# A nanobody against the ATP synthase epsilon chain

The surface this binder covers on the bacterial ATP synthase epsilon chain consists mostly of strands and neighbouring loops, with a short stretch of helix. Every structure and binding outcome here is a computational prediction, and none comes from an assay.

Target sequence: MANTLKLEIVTPSAVVYSEDVSLVALPGRQGDMGIYPNHVPLMTKVAAGEVEVTRDGQKEMLAVGEGFAEVTGDRVSILTDMAALEADIDEAKAEEALKAAEDRLKGESLSDEQVIAAEAAAAAALAQLKVKRRNR

Starting nanobody: EVQLVESGGGLVQPGGSLRLSCAASGFTISDYVMSWVRQAPGKGLEWVSYIFGGVGLTNYADSVKGRFTISRDNSKNTLYLQMNSLRAEDTASYYCARLSFRSGGFDVWGQGTLVTVSS

The two are predicted to dock like this:
Amino acid sequence: MANTLKLEIVTPSAVVYSEDVSLVALPGRQGDMGIYPNHVPLMTKVAAGEVEVTRDGQKEMLAVGEGFAEVTGDRVSILTDMAALEADIDEAKAEEALKAAEDRLKGESLSDEQVIAAEAAAAAALAQLKVKRRNR
Amino acid sequence: EVQLVESGGGLVQPGGSLRLSCAASGFTISDYVMSWVRQAPGKGLEWVSYIFGGVGLTNYADSVKGRFTISRDNSKNTLYLQMNSLRAEDTASYYCARLSFRSGGFDVWGQGTLVTVSS
Repeated sequence: MANTLKLEIVTPSAVVYSEDVSLVALPGRQGDMGIYPNHVPLMTKVAAGEVEVTRDGQKEMLAVGEGFAEVTGDRVSILTDMAALEADIDEAKAEEALKAAEDRLKGESLSDEQVIAAEAAAAAALAQLKVKRRNR
Repeated sequence: EVQLVESGGGLVQPGGSLRLSCAASGFTISDYVMSWVRQAPGKGLEWVSYIFGGVGLTNYADSVKGRFTISRDNSKNTLYLQMNSLRAEDTASYYCARLSFRSGGFDVWGQGTLVTVSS
């Protein structure tokens, strides 16, 4: 019953989430992965996408950009360029960000780094839109 | 050009203290996860500590909690590691490193600075 882990989701500008939770589902490169209390130690890349948190039997959703997760027995730290709770997502701004990233990808003569950055921006914006629009 | 340069290593007796510095150039350290990683002679790499973001979220390996403090001076773009109550097992080369979210690993390393804890 009181079997929880401490989840922190952190960006350069803020600690976006810091709670004791019973389950975290995070987006991995090879598909979503669930993190339970007493999970074996793990350090892994986090893909841009949706993070689902179960706390007190309730589900909470966040959007995250690309990042890194450190998992220990009683703690998960997600370090990322972007994280936003569903309530804090501005859908119009996320749509603008997605369109801007897609427009950059239509450009010619982009370096590999420019393509990767634009794709990351698009994926982060899409994650925000998916979270905001999930009940429509 | 992106560089990290460590300094401050040396010989110290058990129970002593040292402060390591890592001067960064070519990027702003507060935008990244900055970390100290050490390698004892003949051993693999061991993560020691990180500091992340403008708010300065820190975390430590259990082996150093309460004895080591990571910090930074953003005006000097410099990362620090204050090491107190040093033990023989802290003997290692200490590296400053920057984490890349793209790769999920460290993409910029310093040359290392040697810390020797011995009577």

Positions run sequentially along each chain, with no antibody numbering scheme. Each candidate carries edits to the template, the best design so far. The first template is the starting nanobody, which cannot be placed reliably on the target.

## CDR2 and CDR3

How would G to W at position 54 (CDR2), with F to Y at position 101 (CDR3), change the binder's predicted engagement with the target? It weakens engagement. Both edits add bulk, but neither design settles into a dependable pose, so contacts cannot explain the drop.

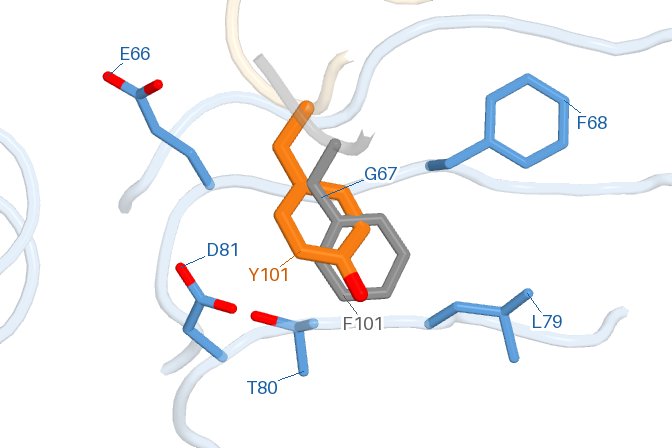
F to Y at binder position 101 near target E66, G67, F68 and L79, with the old side chain gray, the new one orange and target residues blue. These views use one predicted model apiece and draw its polar contacts as dashes; only those that persist from model to model count as bonds in the text.

True or false: relative to the template, V to I at position 55 (CDR2), with R to H at position 102 (CDR3), is predicted to favor binding. True, and this candidate becomes the template. A defined pose emerges. I55 rests against target V10, S13 and A14 and forms a backbone hydrogen bond with P12. H102 hydrogen-bonds to target K45 through backbone and leans on I116. A longer hydrophobe and a compact ring may suit these spots, though their contributions cannot be separated.

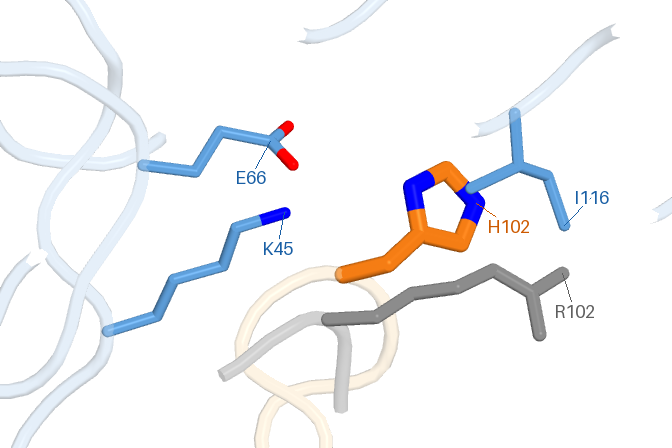
R to H at binder position 102, with target K45, E66 and I116.

How would G to N at position 53 (CDR2), with F to L at position 101, change the modelled interaction? It would weaken it. In the template, G53 grazes target P12, while F101 lies across target E66, G67, F68, L79, T80 and D81. The candidate's placement is uncertain, perhaps because leucine cannot cover that broad patch as a flat ring does.

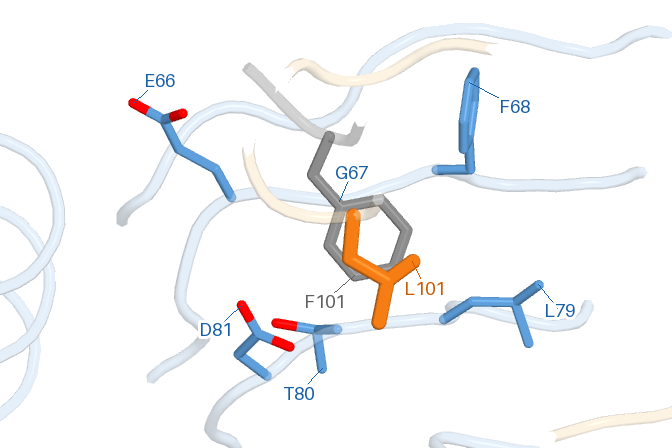
F to L at binder position 101, with target E66 to F68 and L79 to D81.

## The target's strands and the P12 loop

What is the predicted effect of Y to F at position 50 and N to V at position 59, both in CDR2? Negative, and strongly so. Y50 and N59 each hydrogen-bond to target E70, and Y50 also touches L79. Neither replacement side chain can donate a hydrogen bond, which may leave the target's carboxylate poorly satisfied. No reliable pose remains.

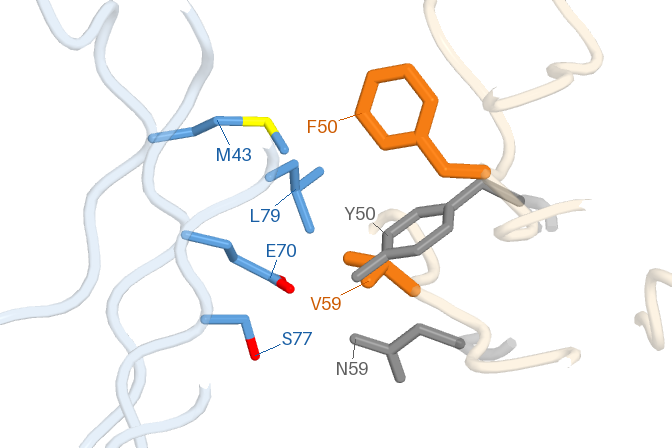
Y to F at binder position 50 and N to V at 59, with target M43, E70, S77 and L79.

Should G to I at position 53, with I to Y at position 55, go into an affinity-maturation round? No; the pair is predicted to undermine binding severely. G53 and I55 sit by the target's P12 loop, with I55 also against V10. Larger side chains could crowd this close approach, and the candidate has no clear docking position.

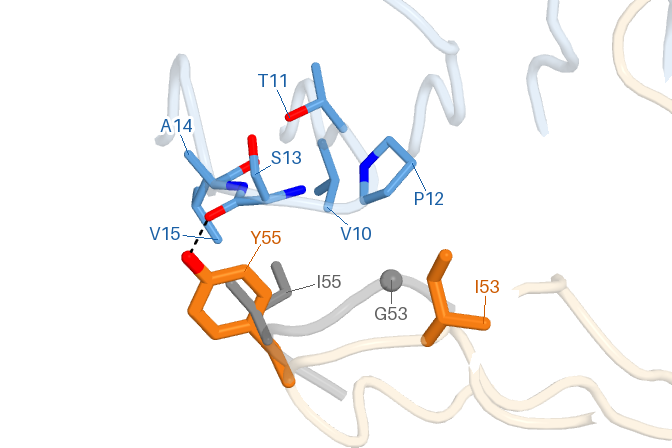
G to I at binder position 53 and I to Y at 55, with target V10 through V15.

Would a candidate with Y to L at position 50, L to Y at position 99 (CDR3) and F to L at position 101 be expected to bind less well than the template? Yes, far less well. In the template, L99 and F101 both touch target F68, and Y50 and F101 both touch L79. Reshaping all three probably disrupts this shared hydrophobic patch, and the pose becomes unreliable.

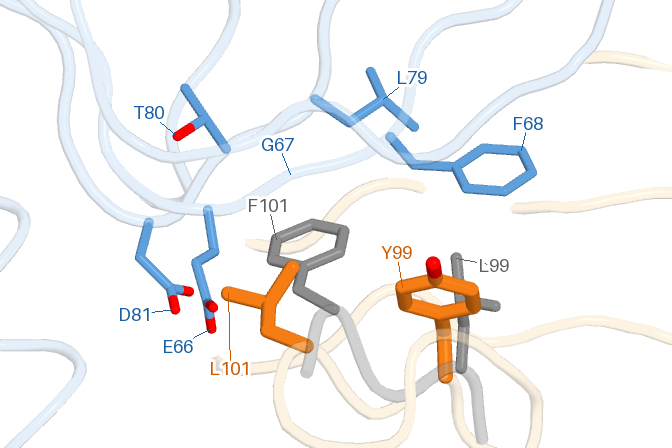
L to Y at binder position 99 and F to L at 101, laid onto the template's pose, with target E66 to F68 and L79 to D81.

## Contacts around target E70, R29 and K45

How would Y to V at position 50, with S to P at position 103 (CDR3), change predicted engagement? It weakens engagement sharply, leaving no trustworthy pose. Valine cannot reproduce Y50's hydrogen bond to target E70. S103 has a backbone-mediated hydrogen bond with target R29, which proline might disturb by constraining the loop.

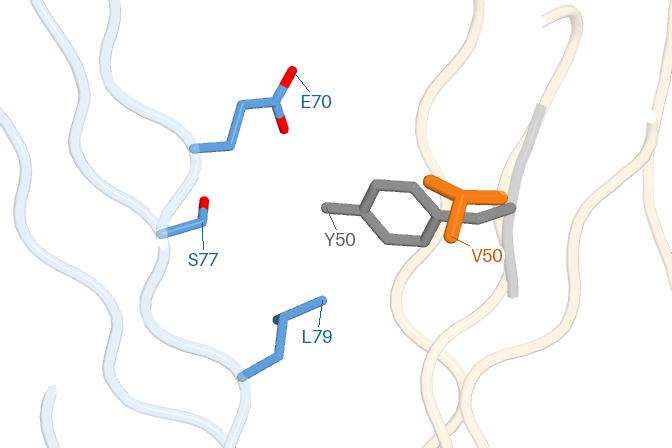
Y to V at binder position 50, laid onto the template's pose, with target E70, S77 and L79.

True or false: I to L at position 55, with H to R at position 102, is predicted to favor binding. False; it would disfavor binding. The template's I55 contacts around target P12, and H102's with K45 and I116, give way to an uncertain placement. Leucine branches differently from isoleucine, and the restored arginine might be repelled by K45. Either could matter.

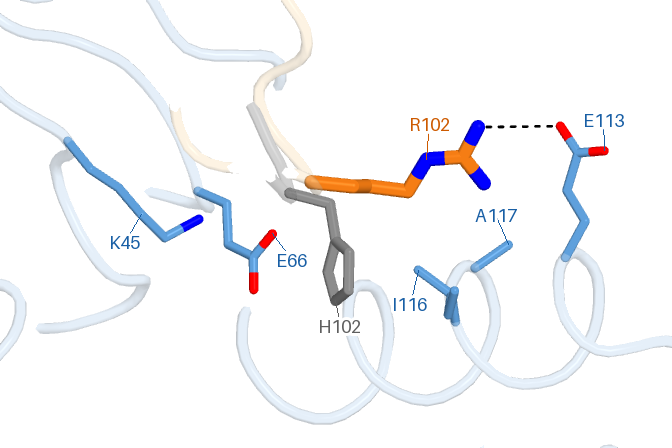
H to R at binder position 102, with target K45, E66, E113, I116 and A117.

How would Y to D at position 50, with S to Q at position 103, change the modelled interaction? It would strengthen it, making this the new template. D50 gives up tyrosine's contacts with target E70 and L79 and puts a negative charge near E70, normally a liability. Q103 keeps the backbone hydrogen bond to target R29. Elsewhere, binder T58 gains a backbone hydrogen bond to target R75, while I55 loses touch with S13 and A14.

These contacts do not readily explain the gain. They do suggest that Y50's hydrogen bond is dispensable, so its loss alone may not account for the earlier drops.

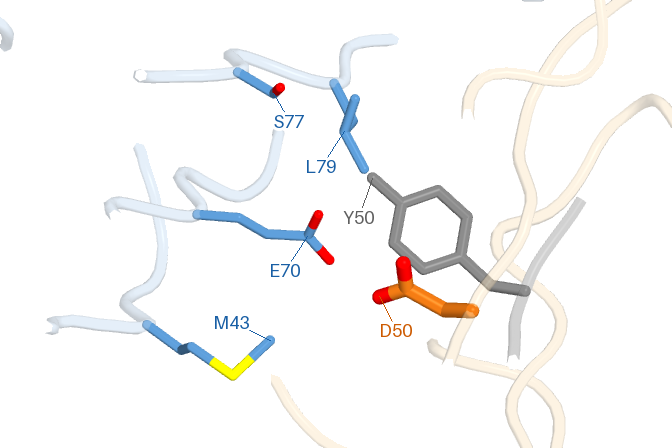
Y to D at binder position 50, with target M43, E70, S77 and L79.

## The patch around target F68 and L79

What is the predicted effect of F to V at position 52 (CDR2), with L to P at position 99? Negative, by a wide margin. F52 spans target V10, T11, P12 and L79, and L99 meets F68. Valine has less reach, and proline may bend CDR3. The candidate cannot be positioned with confidence.

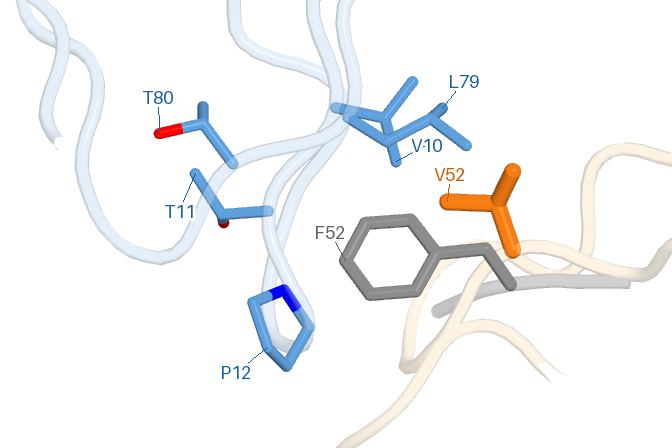
F to V at binder position 52, laid onto the template's pose, with target V10, T11, P12, L79 and T80.

Should F to L at position 52, with F to M at position 101, go forward for affinity maturation? No; modelled binding suffers greatly. Both template rings touch target L79, with F52 extending to P12 and F101 to F68. The replacements are still hydrophobic, yet no firm pose survives, suggesting that ring shape matters at one or both sites.

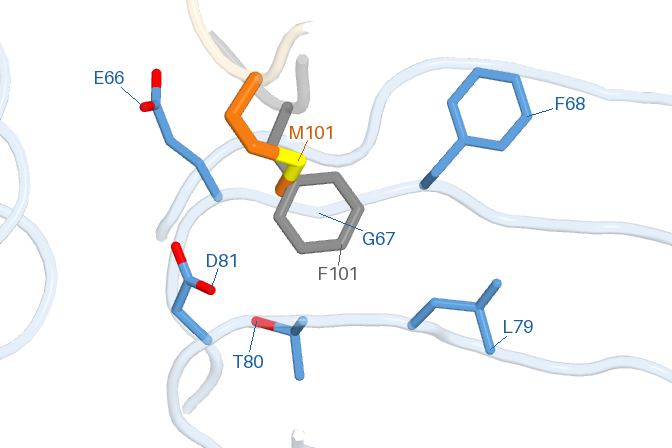
F to M at binder position 101, laid onto the template's pose, with target E66 to F68 and L79 to D81.

Would F to L at position 101, with G to L at position 104 (CDR3), be expected to bind less well than the template? Yes, much less well, with no settled pose. Besides removing F101's broad ring, this adds bulk where G104 only brushes target R29, K45 and F68. There may be little room for a side chain there.

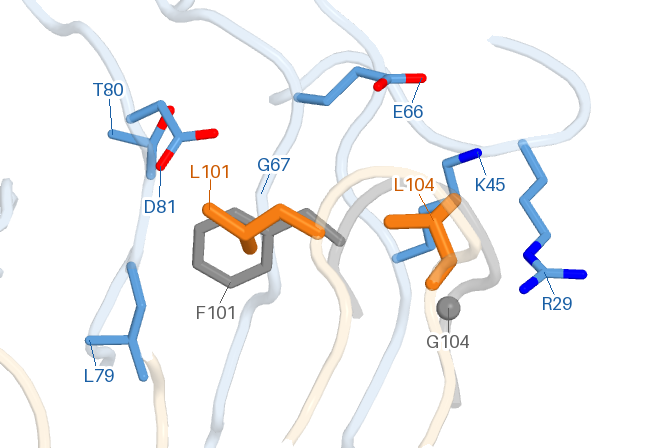
F to L at binder position 101 and G to L at 104, laid onto the template's pose, with target R29, K45, E66, G67 and L79 to D81.

## The rim of the interface

How would M to I at position 34 (CDR1), G to A at position 54 and G to E at position 105 (CDR3) change predicted engagement? They strengthen engagement, and the template takes on all three. Positions 34 and 105 make no lasting target contact before or after. A54 keeps glycine's backbone hydrogen bond with target P12, and binder H102 gains a hydrogen bond to target E66. Replacing glycines may steady the loops, but no single edit can be credited.

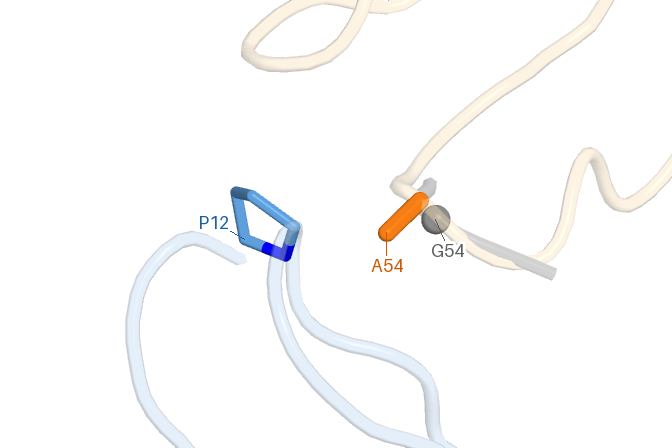
G to A at binder position 54, with target P12.

True or false: D to S at position 31 (CDR1), with L to T at position 57 (CDR2), is predicted to favor binding. False; it would strongly disfavor binding. D31 only skims target P12, whereas S31 sits against it and hydrogen-bonds to its backbone. Position 57, however, trades leucine's contact with target V10 for threonine's with T72. Losing that hydrophobic pairing may outweigh the new bond.

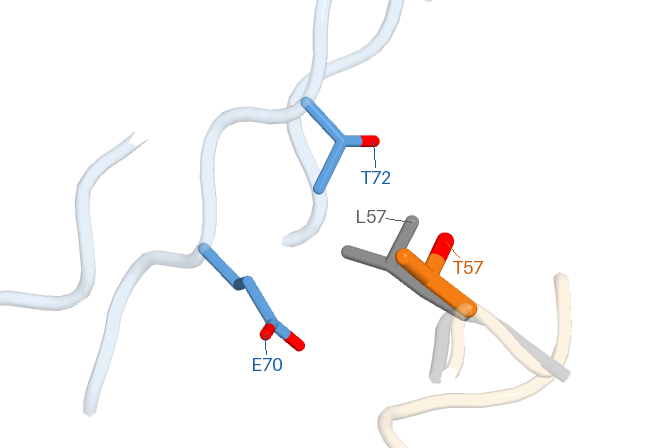
L to T at binder position 57, with the old binder laid onto the new pose, beside target E70 and T72.

How would L to F at position 99, with G to E at position 104, change the modelled interaction? It would weaken it greatly. L99 and G104 both border target F68, so enlarging them may cause crowding, even though glutamate could in principle pair with target R29 or K45. The placement becomes doubtful.

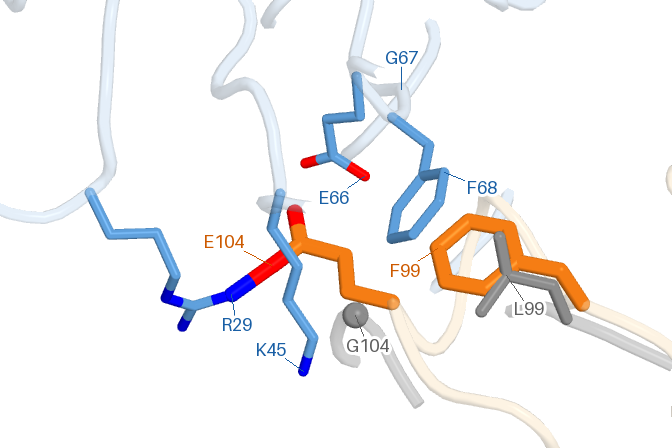
L to F at binder position 99 and G to E at 104, with target R29, K45, E66, G67 and F68.

## What this target wants

The best design carries I34, D50, A54, I55, H102, Q103 and E105. It is predicted to bind far better than the start, with moderate confidence in its interface.

Final nanobody: EVQLVESGGGLVQPGGSLRLSCAASGFTISDYVISWVRQAPGKGLEWVSDIFGAIGLTNYADSVKGRFTISRDNSKNTLYLQMNSLRAEDTASYYCARLSFHQGEFDVWGQGTLVTVSS

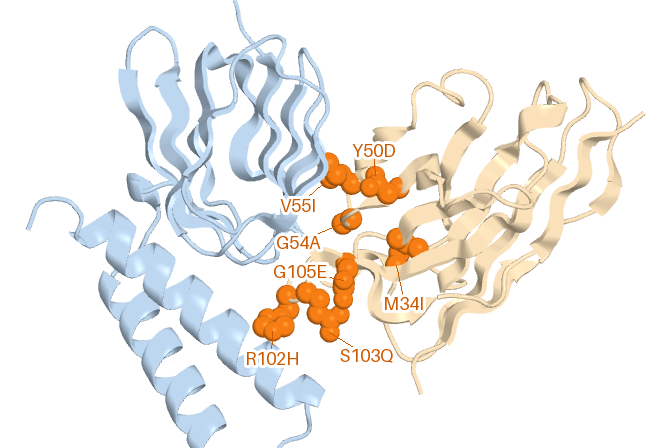
The final complex, with the target pale blue, the binder pale orange and side chains that differ from the start as orange spheres.

The predictions favor phenylalanine at binder positions 52 and 101, flanking target L79, and leucine at 99 against F68. Binder I55 and L57 provide aliphatic cover for target V10, while V33 meets L79 and framework W47 meets M43. Polar contacts come from binder N59 to target E70, H102 to K45 and E66, and the backbone of a small residue at 54 to P12. D50 is accommodated near target E70, without evidence that its charge helps.

The predictions disfavor candidates that replace either phenylalanine, enlarge the glycines at 53 or 104, reshape L99, or make position 57 small and polar. Because every candidate combines edits, these preferences remain inferences about individual positions.